User: The target is a YbjN domain-containing protein from Alphaproteobacteria, and the binder is a 66-residue minibinder.
Target: MKRAHSIVAAATLAILAGSAALAEGGAVRAQDPTSITAALFDAGIPSKISTDNYDDPLVQFRTNDRQFFILFYNCTDHADCTNIQFYARYDTNGDVGLDVVNAMNNDNRFAYAVIDDEDDVVILMDVLPGENGLSAADFNTLVDTFVEVVADFEDRVGWVPE
Starting binder: PQRYTDEEIERIKAYFKEQSKKKGFEFKSYWEPDSHIENALVAIIVAYDKNGDEVVRLPLPREPKN

Predicted starting complex, target first:
Amino acid sequence: MKRAHSIVAAATLAILAGSAALAEGGAVRAQDPTSITAALFDAGIPSKISTDNYDDPLVQFRTNDRQFFILFYNCTDHADCTNIQFYARYDTNGDVGLDVVNAMNNDNRFAYAVIDDEDDVVILMDVLPGENGLSAADFNTLVDTFVEVVADFEDRVGWVPE
Amino acid sequence: PQRYTDEEIERIKAYFKEQSKKKGFEFKSYWEPDSHIENALVAIIVAYDKNGDEVVRLPLPREPKN
Repeated sequence: MKRAHSIVAAATLAILAGSAALAEGGAVRAQDPTSITAALFDAGIPSKISTDNYDDPLVQFRTNDRQFFILFYNCTDHADCTNIQFYARYDTNGDVGLDVVNAMNNDNRFAYAVIDDEDDVVILMDVLPGENGLSAADFNTLVDTFVEVVADFEDRVGWVPE
Repeated sequence: PQRYTDEEIERIKAYFKEQSKKKGFEFKSYWEPDSHIENALVAIIVAYDKNGDEVVRLPLPREPKN
């Protein structure tokens, strides 16, 4: 009575005719970078897919006149990655010290800041969507959460764009 | 880079085309030669908002045919 891959809404109609014709959107998975861009697109957030210097997937998105990245990790032959990292870097060039970074990390829960090898602040949030993925709504909650922590950083250090 | 079957590419195209229509965006898709693999293609999916600004760009490298 039940069909494979069907979301049987029911019932009477297992036969989700057309289910297989939909993009595999619904679950946001690190293994499928297009599921990430689909969630961003549906939320009205401009984005693009490219590759990073390691030839792994890279997503770039823009909101609030800021550019953000999503890095992909634990990839097999540059695909089928299992986790992602939201990423924002600021050319602070040593003007933000570890005391400020520590205070920010102490005040925020879901994302963290570090100082990189170029003395720039990098803000990061690691996400494991899991084999079954996140809903688009839950994924976009994480997007909003990351963007808010980045905004808090900018306010804390008086960052002026450009 | 991650590669896509023809079925996956057509499914992804259909999704973004339909969502672009709902949002009033201009949808385009086209093929480019793959710069890394001879005889391979990359599907390009792109959409523009009503101001002409790009709102999505997806290069989908196709699995090579031998």
All structures and binding changes here come from a structure prediction model's scoring of the interface, and nothing has been measured in the lab. With the starting binder as the reference, what happens when Y30->W and R57->H go in together?

Model: Binder Y30, in the first strand, has no steady contact with the target. Binder R57, in the third strand, pairs backbone to backbone with target S47 and I49. The double mutant shows a predicted gain in binding, so both substitutions are carried forward into the reference. W30 still touches nothing steadily, and H57 keeps the same pairing. The new contacts are elsewhere: binder P1 packs against target D55, the Q2 side chain hydrogen-bonds to the backbone of D80, and V55 reaches P46. The contacts don't show which substitution matters.

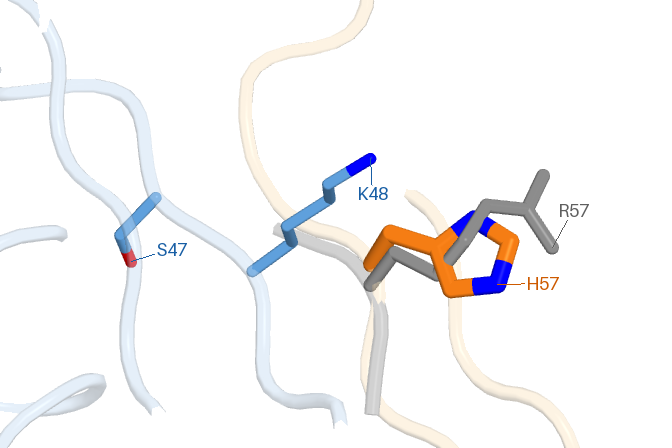
Binder R57->H beside target S47 and K48, with the old side chain in gray, the new one in orange and target residues in blue. Dashes in these pictures mark polar contacts in a single prediction; some don't hold up in repeat predictions, and the text doesn't count them.

User: Next, P1->N, R11->H and Q19->Y. What do those residues do in the reference?

Model: P1, in the leading loop, packs against target D55. R11 and Q19 are both on the binder's helix, R11 against target S19 and Q19 against F41. The triple mutant is much less likely to bind, by the model, and the reference stays. The binder no longer settles into a reliable position, so there are no new contacts to read and no way to tell which substitution does the harm.

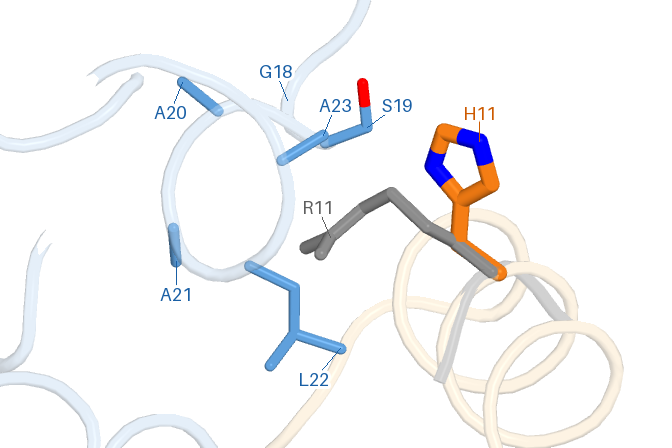
Binder R11->H laid onto the reference's pose, near target S19, A20 and L22.

User: How about K23->D with E54->A?

Model: K23, on the helix, packs on target F41 and D42 and hydrogen-bonds to the backbone of D42. E54, in a loop, only grazes target P46 and R62. This mutant falls far behind in the prediction, and the reference is unchanged. No dependable placement emerges. A likely factor is charge: D23 would put a negative group near the negative D42, where a positive one sat.

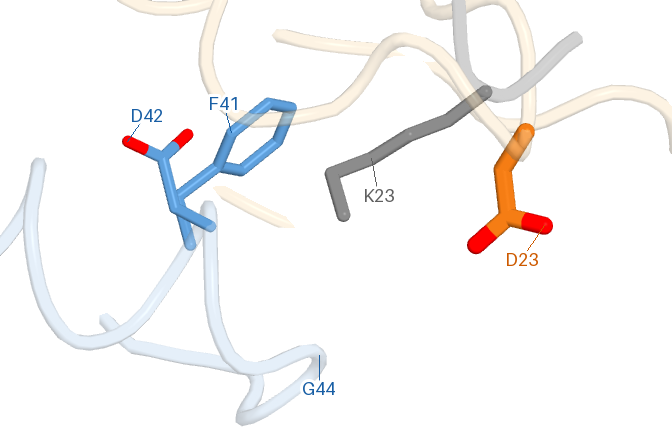
Binder K23->D laid onto the reference's pose, near target F41, D42 and G44.

User: Suppose E54 becomes tyrosine instead, E54->Y, alongside E7->I.

Model: E7, on the helix, has no steady target contact, and E54 has only its faint touch on target P46 and R62. Predicted binding is strongly reduced, so neither substitution is kept. I7 still contacts nothing. Y54 packs on target S47 and K48, its backbone hydrogen-bonds to R62, and binder H57 now reaches K48. But binder K23 loses its packing on D42, A47 loses F41 and V55 loses P46. Those losses may outweigh what the tyrosine adds.

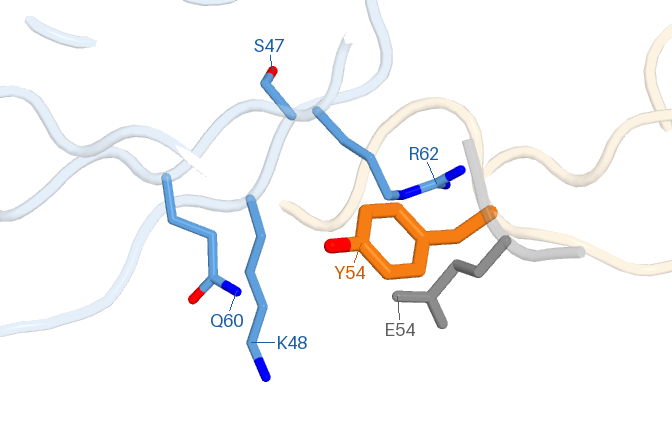
Binder E54->Y beside target S47, K48 and R62.

User: Now a triple: E54->K, V56->T and L58->A.

Model: V56 and L58 sit on the binder's third strand, V56 against target F41 and L58 against T37 and I49, while E54 barely makes contact. The mutant ranks far lower than the reference, which stands. The model finds no trustworthy pose for it. Threonine and alanine both offer less nonpolar surface than the residues they replace, which may weaken the packing, though K54 could also contribute.

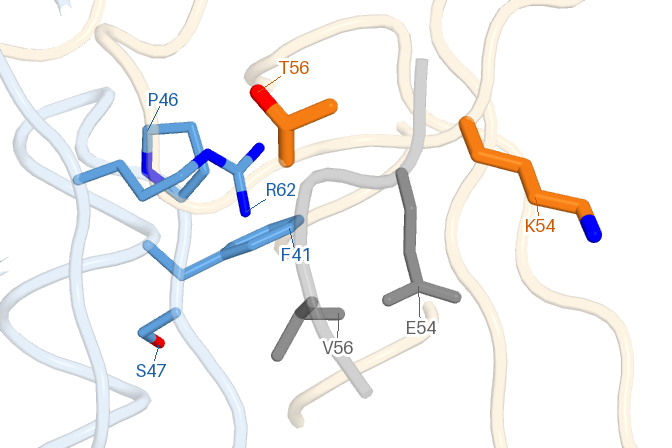
Binder V56->T and E54->K laid onto the reference's pose, near target F41, P46, S47 and R62.

User: And V56->K, paired with R11->K?

Model: V56 again covers target F41, and R11 packs on target S19. The model predicts a large loss, and the reference holds. Again the binder has no well-defined position. R11->K preserves the positive charge, so the likelier problem is V56->K, which sets a charged chain where a nonpolar one met an aromatic ring. The pair isn't separated, so that remains a guess.

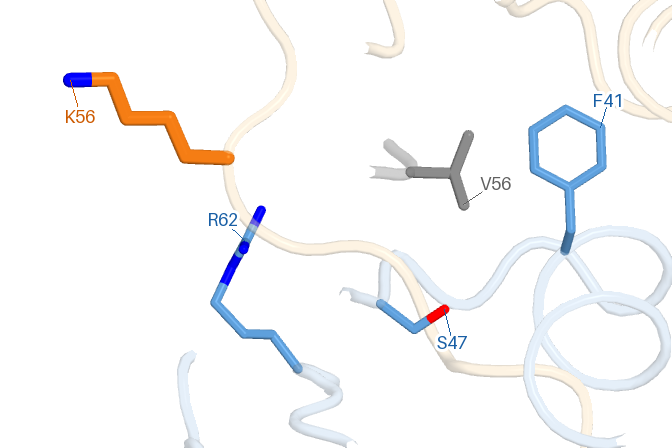
Binder V56->K laid onto the reference's pose, near target F41, S47 and R62.

User: What about swapping aromatics and aliphatics: F16->Y with L58->F?

Model: F16, on the helix, packs on target T37, A38 and F41, and L58 packs on T37 and I49. This mutant comes out well behind, and nothing carries over. Y16 hydrogen-bonds to T37 and to the backbone of T34 and A38, and still packs on A38 and F41. F58 packs on T34 and I49. The binder shifts, and P1 loses target D55. With so many contacts present, they don't really explain such a large drop.

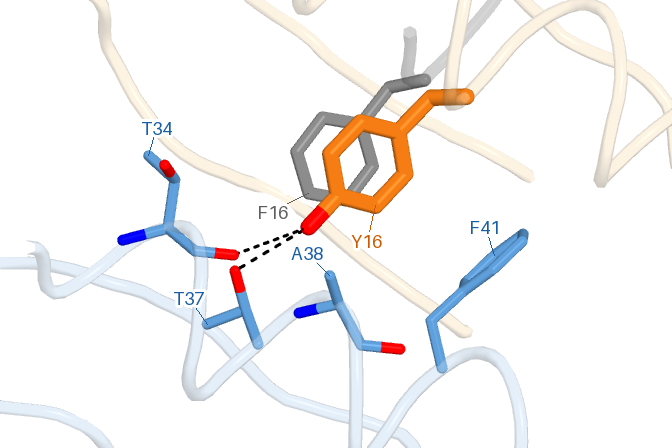
Binder F16->Y beside target T34, T37, A38 and F41.

User: Try Q2->A, A14->K and Y15->K together.

Model: Q2, in the leading loop, hydrogen-bonds to the backbone of target Q31 and D80 and packs on P33 and A79. On the helix, Y15 packs on target A38 and hydrogen-bonds to D42, while A14 has no steady contact. Predicted binding drops sharply, so the reference remains. A2 only brushes target H78 and A79, K15 only brushes A38, and K14 touches nothing. P1 also loses D55. Alanine's side chain cannot hydrogen-bond, which probably accounts for part of the loss.

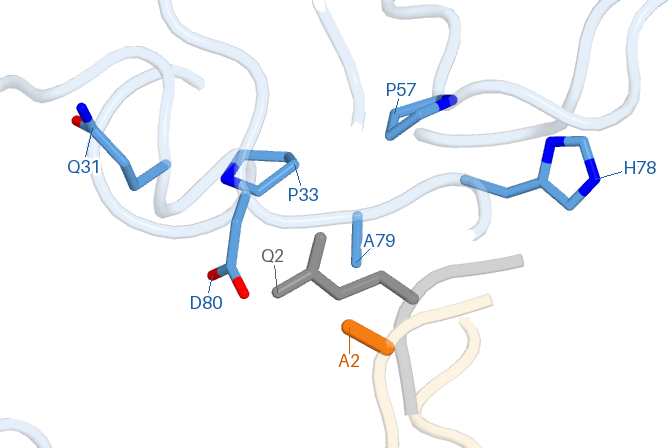
Binder Q2->A beside target Q31, P33, A79 and D80.

User: Next are S20->D and F25->Y.

Model: Both residues face target F41: S20, on the helix, just grazes it, and F25, in the loop that follows, packs on it. The mutant is far less likely to bind, by the model, and is set aside. No reliable pose comes back. Both substitutions add polarity, one of them a full negative charge, beside a nonpolar ring, and that may be the cost.

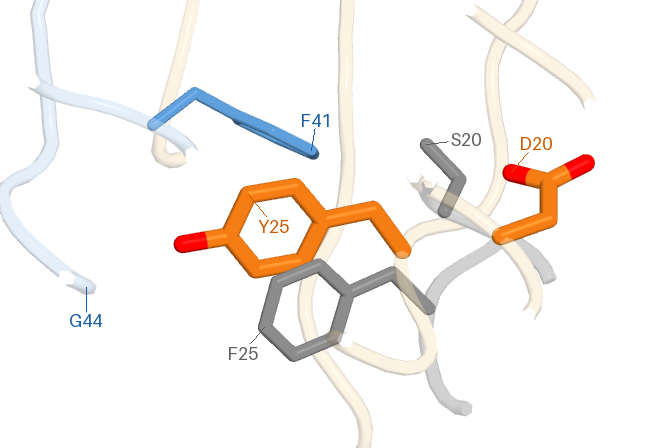
Binder F25->Y and S20->D laid onto the reference's pose, near target F41 and G44.

User: Then I12->M, V55->L and L60->N.

Model: I12, on the helix, packs on target T34. V55, on the third strand, packs on F41 and P46 and pairs through its backbone with S47. L60, on the same strand, barely meets T34. The prediction is a heavy loss, leaving the reference in place. The placement is unreliable, so the contacts give no reason. Two of the three substitutions stay nonpolar, so polarity alone is an uncertain explanation.

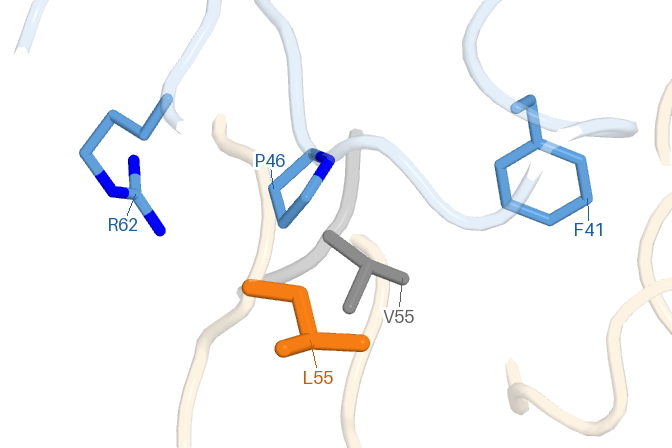
Binder V55->L laid onto the reference's pose, near target F41, P46 and R62.

User: What do Y4->L and L58->Q do?

Model: Y4, in the leading loop, packs on target T34, and L58 packs on T37 and I49. The mutant ranks much lower, so the reference is kept. L4 has no steady contact. Q58 hydrogen-bonds to target T34 and T37 and packs on T34 and I49. As the binder shifts, F25 and V56 reach P46 and H57 reaches K48, but P1 loses D55, and Q2 loses both A79 and its hydrogen bond to D80's backbone. The new polar contacts apparently don't repay what is lost.

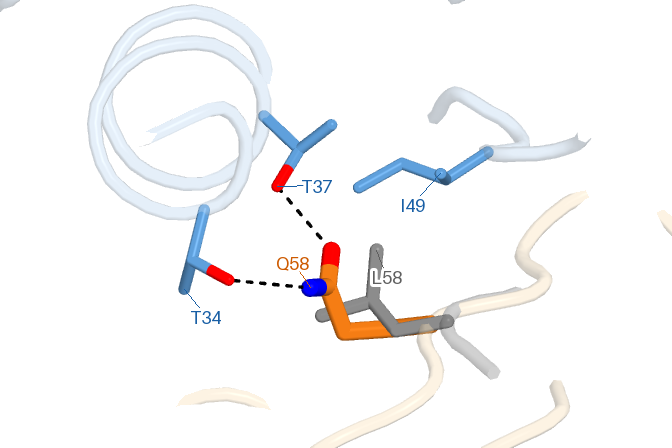
Binder L58->Q beside target T34, T37 and I49.

User: And Y4->I with Q19->N?

Model: Y4 packs on target T34 and Q19 on F41. Here too the model sees a large drop, and neither substitution is retained. I4 has no steady contact, while N19 still packs on F41. The pose moves: H57 gains target K48, but P1 loses D55, Q2 loses its hydrogen bond to D80's backbone, and A47 loses F41. The weakened hold at the binder's leading end may matter more than position 19, where the packing survives.

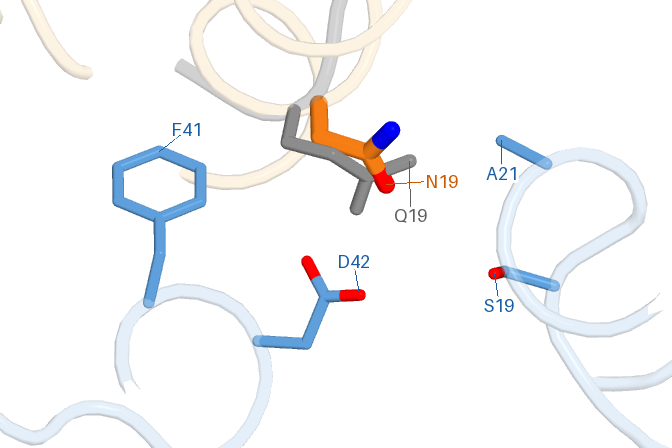
Binder Q19->N beside target F41 and D42.

User: Consider three helix substitutions, E7->N, Y15->R and F16->T.

Model: E7 touches nothing steadily. Y15 packs on target A38 and hydrogen-bonds to D42, and F16 packs on T37, A38 and F41. Predicted binding is greatly reduced, so the reference stands. The model offers no firm position for this mutant. Two aromatic side chains disappear from the helix face at once, which probably strips away much of its nonpolar packing.

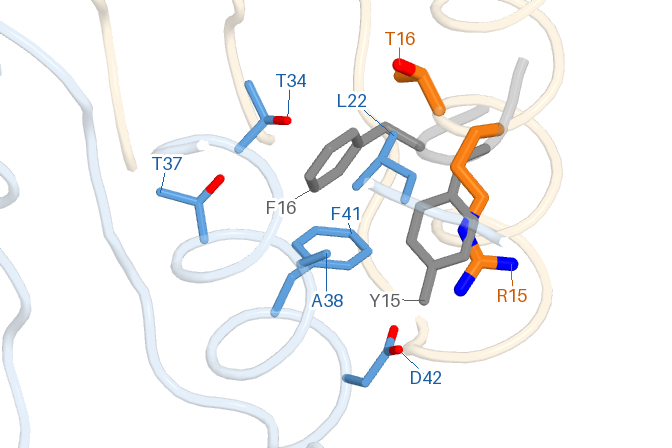
Binder Y15->R and F16->T laid onto the reference's pose, near target T37, A38, F41 and D42.

User: What if rings are added instead, with I12->F and H57->Y?

Model: I12 packs on target T34, and H57 pairs backbone to backbone with S47 and I49. The mutant trails the reference by a wide margin and is not adopted. F12 still packs on T34, and Y57 keeps the pairing while also packing on K48. But the binder shifts, Q2 loses its hydrogen bond to D80's backbone, and L58 loses T37. The larger side chains may push the binder out of place.

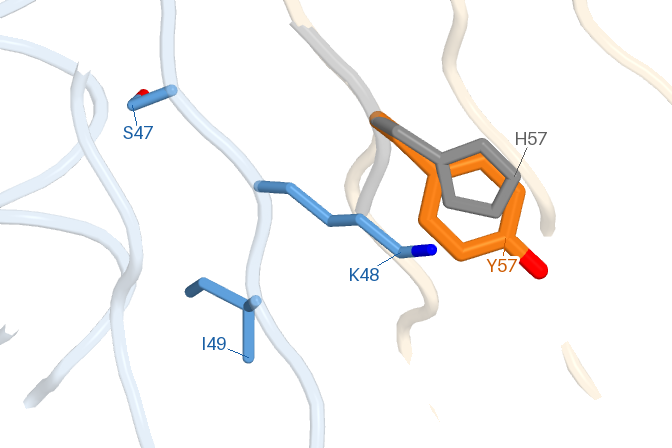
Binder H57->Y beside target S47, K48 and I49.

User: How does P1->K fare with E54->D?

Model: P1 packs on target D55, and E54 scarcely contacts P46 and R62. The prediction is a large loss, and the reference stays put. Yet K1 forms a salt bridge with target D55 and pairs through its backbone with D77, the backbone of D54 hydrogen-bonds to R62, and H57 packs on K48. The one listed loss is Q2's hydrogen bond to D80's backbone. These contacts don't explain the size of the drop.

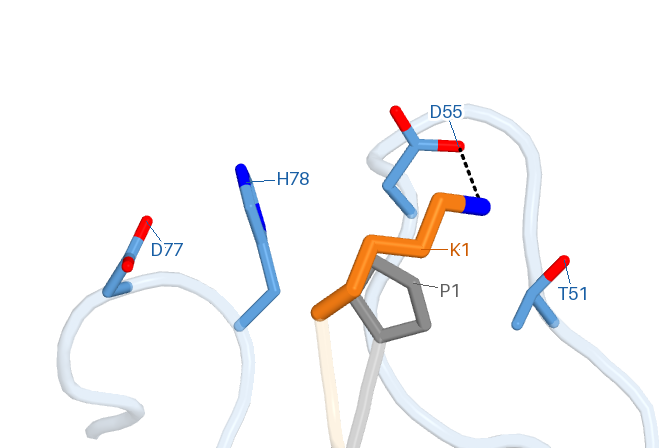
Binder P1->K beside target T51, D55, D77 and H78.

User: S20->V and A47->E come next.

Model: S20 lightly touches target F41 from the helix, and A47, on the second strand, packs on the same ring. This mutant lands far behind, so the reference is unchanged. The model can't place it with confidence. A47->E brings a charged, bulkier side chain up against F41, a plausible source of trouble, though S20->V is not tested apart from it.

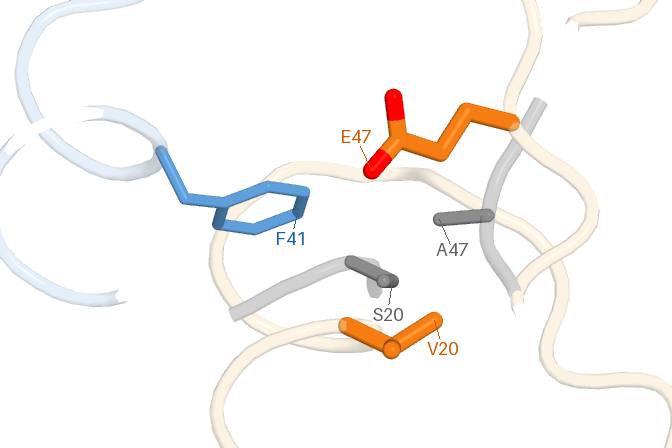
Binder A47->E and S20->V laid onto the reference's pose, near target F41.

User: Now Q19->R together with P59->E.

Model: Q19 packs on target F41, and P59, on the third strand, packs on I49. The mutant comes out ahead in the prediction, and both substitutions join the reference. R19 keeps F41 and adds a salt bridge with target D42. E59 forms a salt bridge with K48, pairs backbone to backbone with I49 and packs on S50. Elsewhere, Q2 pairs through its backbone with H78, H57 reaches K48 and L60 reaches T34, while K23 loses its packing on D42 and V55 loses P46. Matching opposite charges at both sites probably helps, though the two shares can't be separated.

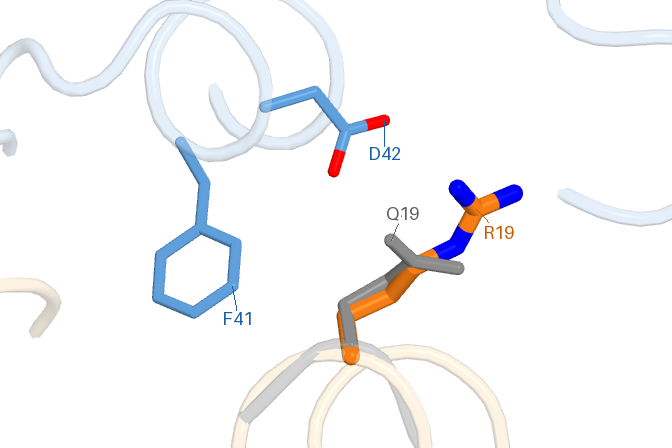
Binder Q19->R beside target F41 and D42.

User: On that reference, what do E8->K, I12->T and H36->R do?

Model: E8, on the helix, and H36, in a loop, have no steady target contact. I12 packs on target A21, L22 and T34. The triple mutant ranks higher, and all three substitutions are carried forward. K8 forms a salt bridge with target D32 and both hydrogen-bonds to and packs on T34. R36 packs on T51 and forms a salt bridge with D55. T12 keeps only T34. The binder shifts, with Q2 gaining P57 and Y4 losing T34. The two new positive charges meeting acidic residues are the likeliest help, but I12->T is not isolated.

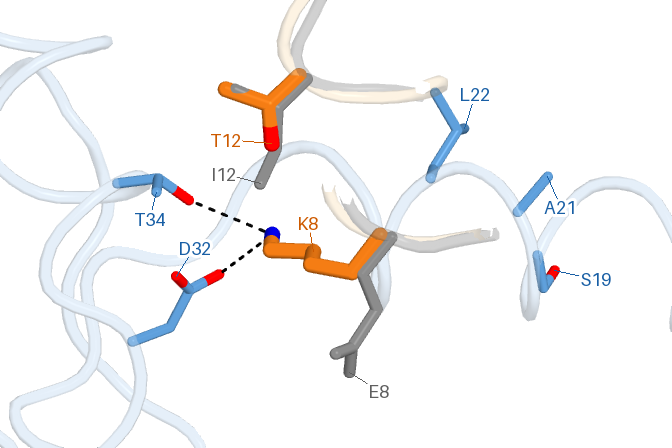
Binder E8->K and I12->T beside target A21, L22, D32 and T34.

User: Which design is best overall, and how does it compare with the starting one?

Model: It is this last mutant, which carries Y30->W, R57->H, Q19->R, P59->E, E8->K, I12->T and H36->R. By the model it is far more likely to bind than the starting design, and its interface is predicted with confidence.
Best design: PQRYTDEKIERTKAYFKERSKKKGFEFKSWWEPDSRIENALVAIIVAYDKNGDEVVHLELPREPKN

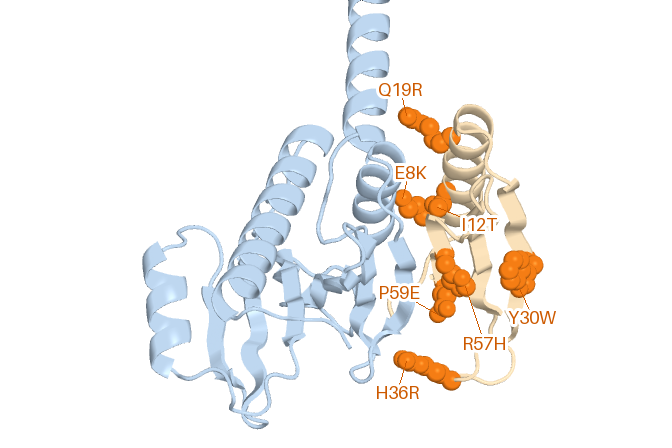
The whole final complex, with the target in pale blue, the binder in pale orange and the side chains that differ from the start as orange spheres.

User: So what does this target want from a binder?

Model: The predictions favor nonpolar side chains around target F41 and the neighboring T37, A38 and I49. Binder F16, F25, V56 and L58 fill that role, and every mutant that changes one of them falls far behind, even where new hydrogen bonds form. Y15 also looks worth keeping, since lysine and arginine there both appear in losing mutants.

Around that core, the predictions favor charges that meet their opposites: K8 with target D32, R19 with D42, R36 with D55 and E59 with K48. Charge alone isn't enough, as P1->K gains a salt bridge with D55 in a mutant that still loses heavily. At the strand edge, H57 and E59 pair through their backbones with the target, and Q2 is best left as glutamine to hold the loops around Q31 and D80.

What to avoid is an acid at 23, close to D42, and charged side chains at 47 or 56, against F41. Position 54 deserves caution too: alanine, tyrosine, lysine and aspartate all sit in losing mutants, though E54 itself hardly touches the target. At position 12, threonine appears in a gain, and methionine and phenylalanine in losses. All of these substitutions were made in combination, so each lesson about a single position is a lead rather than a proof.